Biochemist: The target is a globin domain-containing protein from Pseudomonadota, possibly one domain of it.

Target sequence: MANLRQIELVQESFALVLPVTQQAAEEFYRRLFVIAPRTQGLFRHDMVEQGRKLFLTLATVVDALDRLDDILPVASALAIRHVPYGVSPNDYAAVGAALIETLAAMLGDRFDVETEAAWVSAYDLLAGAMITAAYVAKPEHVEA

Starting minibinder: GYSLAELREIYKRLFYEKPDVWKEMLRRYEAAMRELMERHAGEEIPEELMERFDRSFYRAAARILREKHGFSDEEAEVFLLFFLVILDL

In silico complex, binder last:
């Protein structure tokens, strides 16, 4: 994702969620556990604290969308760390769906088609890099 | 501890001012984690062992931050708190 418009849409819409991050985290986990019930066993911490960590990480990634070279190593390390916990490539699809549904619910009409497409594009880029780092050995090769 | 807003501001300063330190510590963590995974033949790793691994990495990383990169004890502690919070997601 190198499109400045998409970066702005993600950053601007995320700013609307920041005052209610606790509620957004609760909605995210509720939706994730409906979409993929097996994921409940992957979380080993108090869910309030887990939600706080989620939104700190999300804020970090969103703030760095204009500096992807700096953030992609963070995403890779995060993905590798979760392999021993039993996270699988399919879990990334469930996480993405839960995230998009949560944003749609929290933002209502502010989460229009263009904003949704921006979030999907950003998430697919990051999730693809994370899955590659954790599960696939690749030749040096640039895909963006 | 620290609020989300406080952690975000600390992160932004460290990330903007010291991106090479961030990249080095991430590279070191990734290498250490892959070595641990190899020793366990790809099996799931018990939570207690992951916690011991994280504590060991934290101590080594704090030493590197202070001795190689000139961090104060407080700066190293804040850096590693934020670093491990992100990775413990």
């Amino acid at each position: 994702m190198a499109n400045l418009r998409q970066i702005e849409l993600v950053q601007e819409s995320f700013a609307l969620v920041l005052p209610v991050t606790q509620q957004a985290a609760e909605e995210f986990y509720r939706r994730l556990f409906v979409i993929a019930p097996r994921t409940q066993g992957l979380f080993r911490h108090d869910m309030v604290e887990q939600g706080r960590k989620l939104f700190l990480t999300l804020a970090t990634v969103v703030d760095a969308l204009d500096r992807l070279d700096d953030i992609l190593p963070v995403a890779s390390a995060l993905a590798i760390r979760h392999v021993p916990y039993g996270v699988s490539p399919n879990d990334y699809a469930a996480v993405g769906a839960a995230l998009i549904e949560t944003l749609a619910a929290m933002l209502g009409d502010r989460f229009d088609v263009e904003t949704e497409a921006a979030w999907v594009s950003a998430y697919d880029l990051l999730a693809g890099a994370m899955i590659t780092a954790a599960y696939v050995a690749k030749p040096e090769h640039v895909e963006a | 501890g620290y609020s989300l807003a406080e952690l975000r501001e600390i992160y932004k300063r460290l990330f903007y001012e010291k991106p090479d330190v961030w990249k080095e510590m991430l590279r070191r963590y990734e290498a250490a984690m892959r070595e641990l995974m190899e020793r366990h033949a790809g099996e799931e790793i018990p939570e207690e062992l992951m916690e011991r691994f994280d504590r060991s990495f934290y101590r080594a990383a704090a030493r590197i931050l202070r001795e190689k990169h000139g961090f104060s004890d407080e700066e190293a502690e804040v850096f590693l708190l934020f670093f491990l919070v992100i990775l413990d997601l």

Where is the site?

Structural biologist: It is mostly helical, running from target K53, L56 and T60, past D70 and V74, to R81 and the loop carrying P84 and Y85. Every structure and outcome here is a prediction, not a measurement.

Biochemist: Does the binder mutation R8I tighten its hold?

Structural biologist: Seemingly not; the predicted grip stays similar. Isoleucine still lies against target A59 but gives up the salt bridge to D63, which therefore looks dispensable. The start remains the baseline.

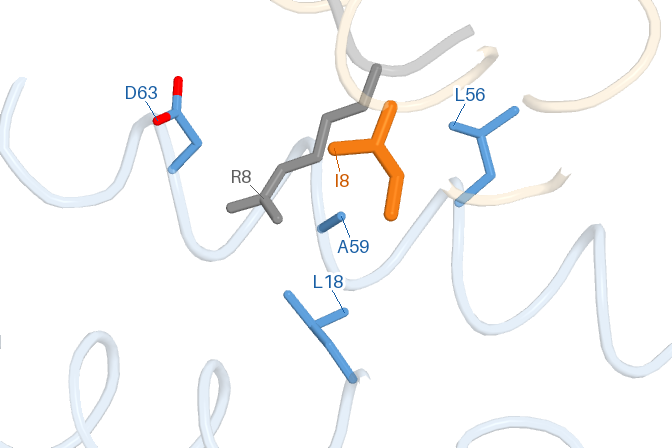
R8I near target L56, A59 and D63, with the old side chain gray, the new orange and target residues blue. Only one of the repeated predictions is pictured each time, with dashes for its possible hydrogen bonds; the description keeps to bonds found in a majority of the models.

Biochemist: How does L26A with L87M compare in affinity?

Structural biologist: It is predicted to outperform the start and becomes the baseline. Binder A26 still meets target P73 and V74, and M87 keeps target A77, L78 and R81. New contacts elsewhere, including binder F15 with target I71, suggest a snugger seating, but neither mutation can be credited alone.

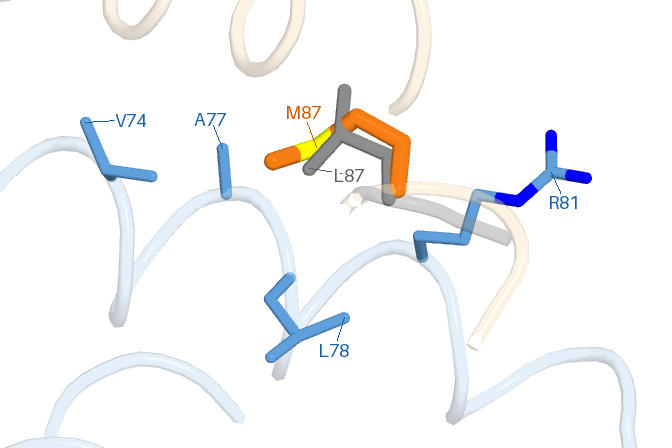
L87M beside target V74, A77, L78 and R81.

Biochemist: Does V85Q do anything to binding?

Structural biologist: Yes, it strengthens predicted binding and is carried forward. In helix 4, valine's packing against target K53 gives way to a glutamine hydrogen bond with target R52. A longer, polar side chain may suit this charged edge.

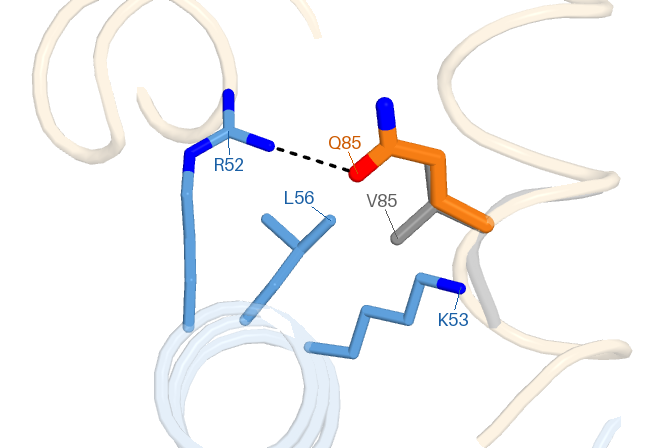
V85Q beside target R52, K53 and L56.

Biochemist: Is M33W with F82W expected to keep, gain or lose binding?

Structural biologist: Likely to keep it, so the baseline stands. Binder W33 adds a hydrogen bond to the target I80 backbone, and W82 one to target T60. Binder L89 loses its bond to target H82, perhaps offsetting them.

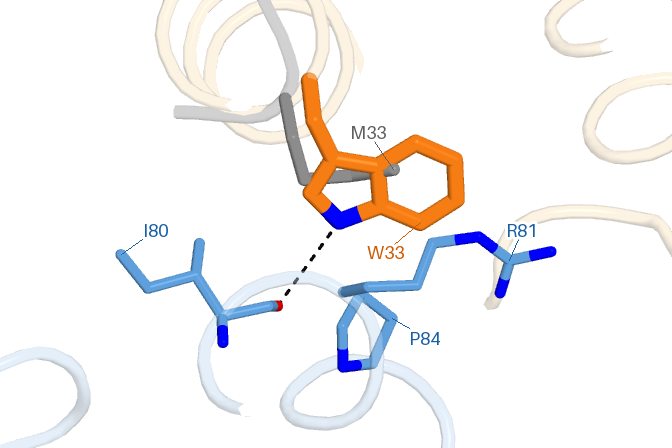
M33W beside target I80, R81 and P84.

Biochemist: Does the candidate with Y2L and A26L hold on more tightly?

Structural biologist: No, its modelled grip loosens sharply, with no reliable placement. Binder Y2 has no steady contact in the baseline, while A26 faces target P73 and V74. Leucine might crowd that spot, but the start accommodates it, so the cause is unclear.

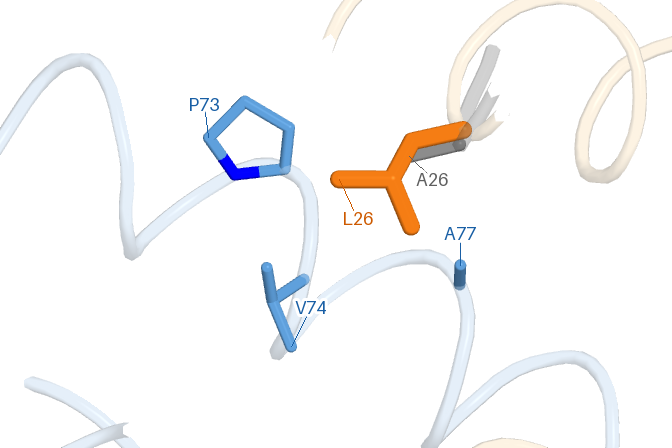
A26L beside target P73, V74 and A77.

Biochemist: How does W22F with I45F compare with the baseline?

Structural biologist: It matches it closely in predicted affinity and is set aside. Either ring at binder position 22 only grazes target V74, and loop residue 45 rests on target P84 as before.

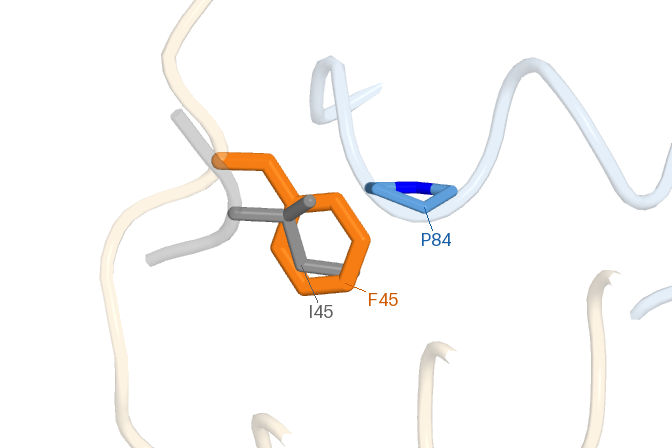
I45F beside target P84.

Biochemist: Do K23W and L89T together affect binding?

Structural biologist: Yes, they greatly weaken it in the prediction, leaving no dependable pose. Binder K23 normally forms a salt bridge with target D70, and L89 nestles among target K53, L54, T57 and L78. Losing the charge, the hydrophobic bulk or both could be responsible.

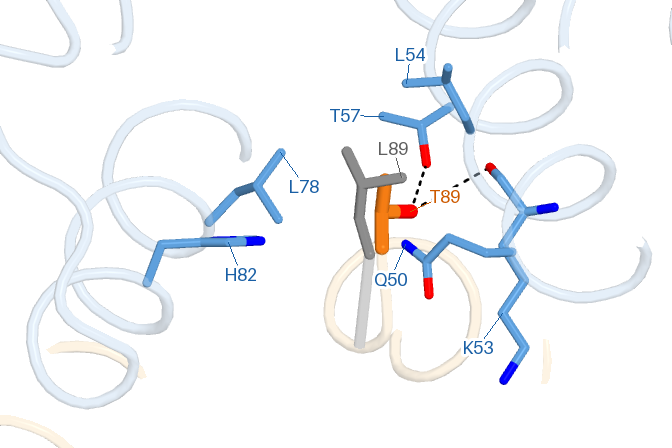
L89T among target K53, L54, T57, L78 and H82.

Biochemist: Should we expect R8I with M50F to keep, gain or lose binding?

Structural biologist: Probably keep it; the baseline stays. The bridge to target D63 goes again. In helix 3, F50 keeps target R81 and trades Y85 for P84, while binder E47 gains a possibly compensating salt bridge with target R44.

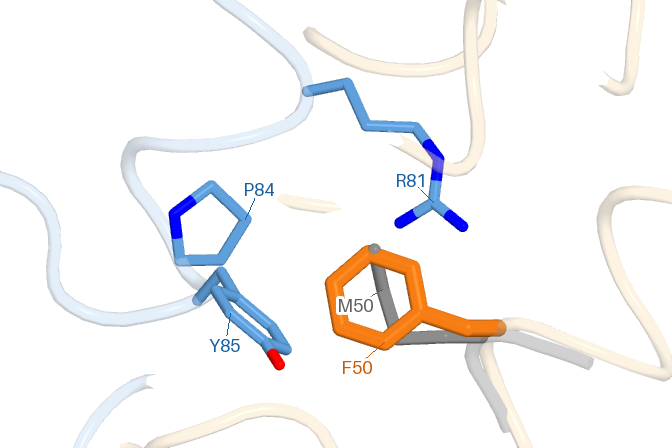
M50F beside target R81, P84 and Y85.

Biochemist: Does M50V give a firmer hold?

Structural biologist: Seemingly not; the computed grip loosens. Methionine reaches target R81 and Y85, whereas valine meets only R81. It is probably too short to span both.

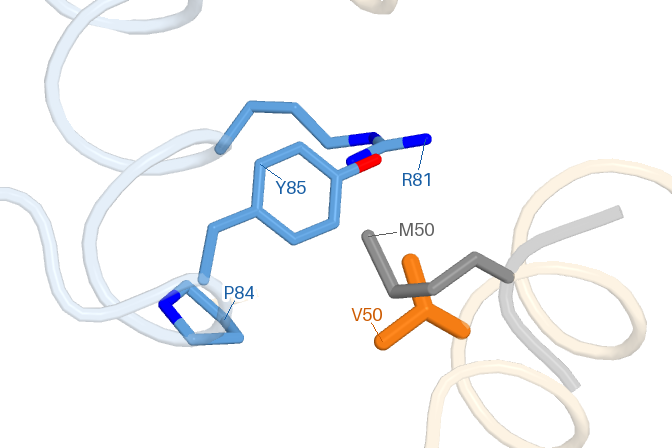
M50V beside target R81, P84 and Y85.

Biochemist: Where does F15L with A26T stand against the baseline?

Structural biologist: Far below it in predicted affinity. Binder F15 lies against target R67, D70 and I71, but leucine merely brushes the first two. Binder T26 loses target V74, and nearby K23 and E30 lose contacts too. Removing the ring or adding a branched side chain may unseat this region.

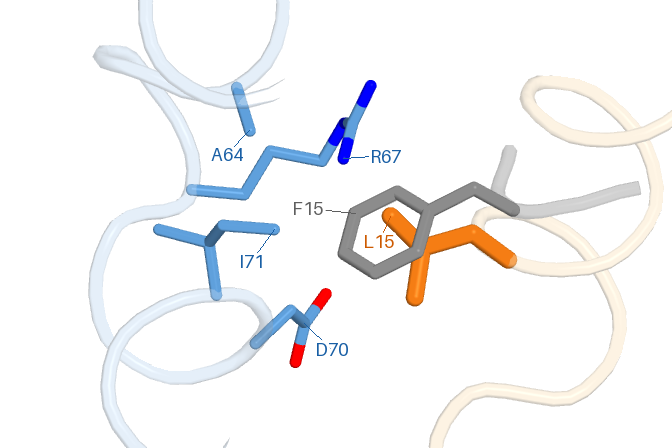
F15L beside target A64, R67, D70 and I71.

Biochemist: Does Y11S with Y16R change binding at all?

Structural biologist: Not really; it is predicted to be neutral and is not kept. These helix 1 positions largely let go of target T60 and R67, respectively. Binder F15 shifts its contact from R67 to T60, possibly filling in.

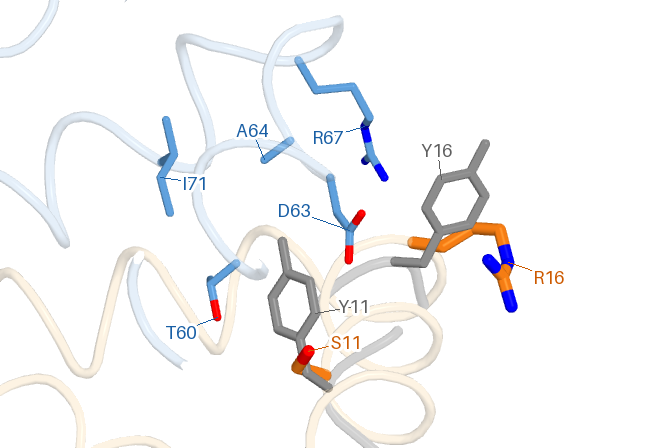
Y11S and Y16R near target T60, D63 and R67.

Biochemist: Is L4H with D54Y expected to keep, gain or lose binding?

Structural biologist: Likely to lose a great deal, with no trustworthy pose. In the baseline, binder L4 covers target F55 and L56, and binder D54 pairs with target R81. This candidate makes the first position more polar and removes the second's charge; either could matter.

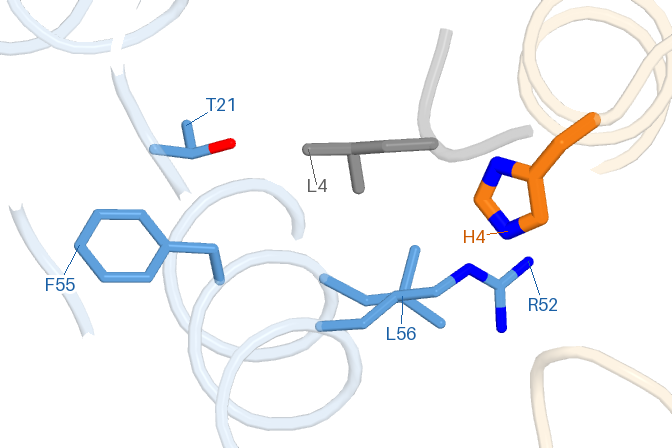
L4H, laid onto the earlier design's pose, near target T21, F55 and L56.

Biochemist: Does L4Y alone grip more tightly?

Structural biologist: Apparently not; the predicted grip is similar, and leucine stays. Tyrosine loses target F55 and only skims R52 and L56, while binder Y11 picks up target L56 and a hydrogen bond to T60. Leucine itself thus seems inessential here.

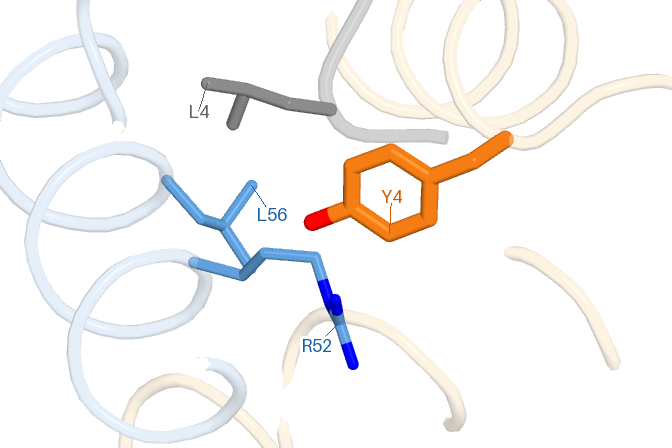
L4Y near target R52 and L56, with the old binder laid onto the new pose.

Biochemist: How does the candidate with Y16R, F82I and D88T compare?

Structural biologist: It beats the baseline in computed affinity and replaces it. Binder T88 swaps salt bridges with target K53 and R81 for side-chain and backbone hydrogen bonds to K53. Binder I82 loses target T60 and most contact with L56, and R16 puts a like charge near target R67. The new bonds may outweigh those costs, but no candidate isolates them.

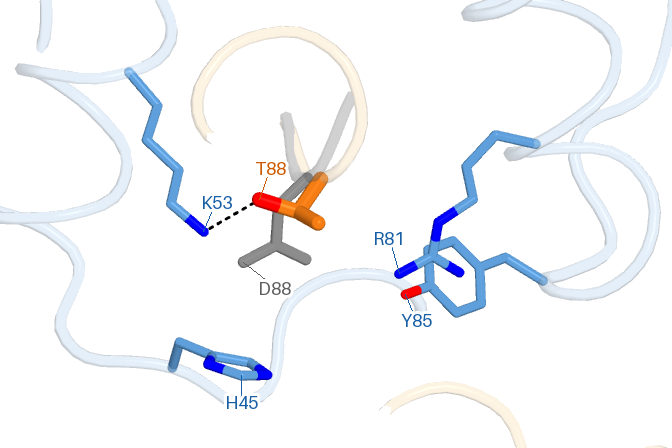
D88T among target H45, K53, R81 and Y85.

Biochemist: Does Y11A with M50L do anything to binding?

Structural biologist: Yes, predicted binding is much stronger, and both are carried forward. Binder A11 nearly leaves target T60, while L50 keeps methionine's partners, target R81, P84 and Y85. Binder T88 gains a backbone hydrogen bond to Y85. Leucine may fit that loop better, though the contacts hardly explain so large a gain.

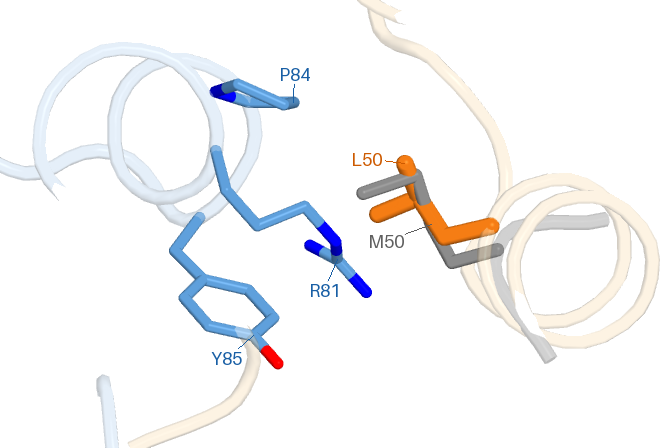
M50L beside target R81, P84 and Y85.

Biochemist: Is F15Y with L50F expected to keep, gain or lose binding?

Structural biologist: Likely to lose it. Binder Y15 exchanges target A64 for T60 and V74, and F50 keeps the same partners. However, the bond from binder T88 to target Y85 disappears, as does packing on target R44 and K53. The added bulk may displace neighbours.

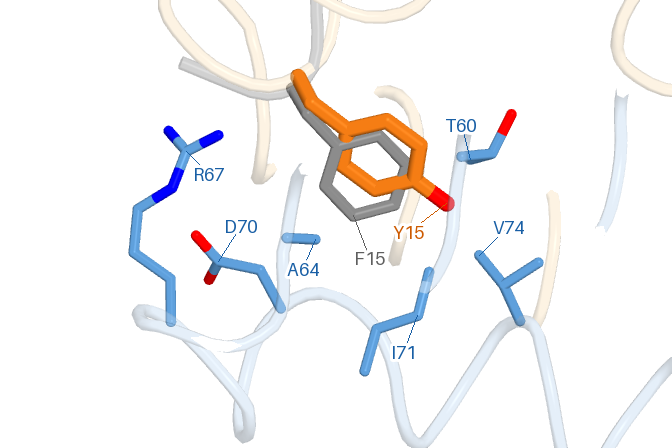
F15Y beside target T60, A64, D70, I71 and V74.

Biochemist: Does I64V with Q85S hold on more tightly?

Structural biologist: Seemingly not; the modelled grip stays similar, so neither is kept. Binder position 64 has no steady target contact either way. Serine only lightly touches target K53 and L56, where glutamine packs, suggesting that glutamine's reach matters little in this baseline.

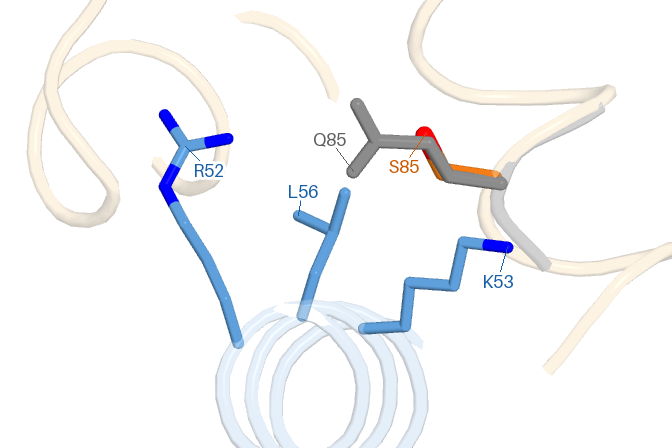
Q85S beside target R52, K53 and L56.

Biochemist: Which candidate is best overall?

Structural biologist: The one carrying Y11A, Y16R, L26A, M50L, F82I, V85Q, L87M and D88T. It is predicted to bind far better than the start, with a confidently modelled interface.

Final sequence: GYSLAELREIAKRLFREKPDVWKEMARRYEAAMRELMERHAGEEIPEELLERFDRSFYRAAARILREKHGFSDEEAEVFLLIFLQIMTL

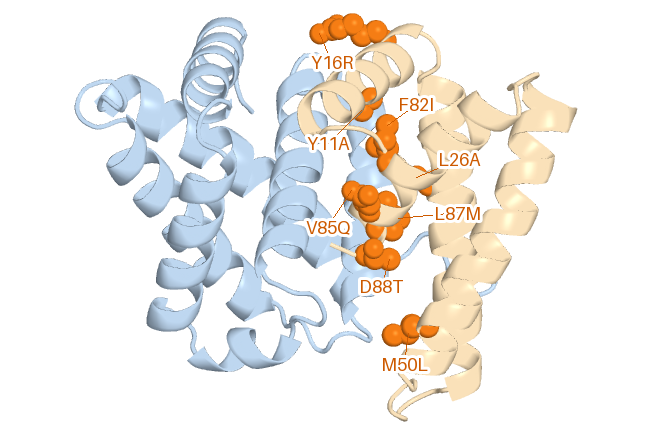
The final complex, with the target pale blue, the binder pale orange and side chains that differ from the start as orange spheres.

Biochemist: What does this target want from a binder?

Structural biologist: The predictions favor well-sized hydrophobic side chains: binder F15 against target I71, a small A26 against P73 and V74, L50 against R81, P84 and Y85, M87 against A77 and L78, and L89 beside L54. Around these, they favor polar partners: binder K23 for target D70, D54 for R81, and Q85 and T88 near K53. Binder positions 8, 11, 16, 45 and 82 look more forgiving.

They disfavor valine at binder position 50, and the pairs Y2L with A26L, K23W with L89T, F15L with A26T, L4H with D54Y, and F15Y with L50F. Because most mutations come in combination, the preferences of individual positions remain largely inferred.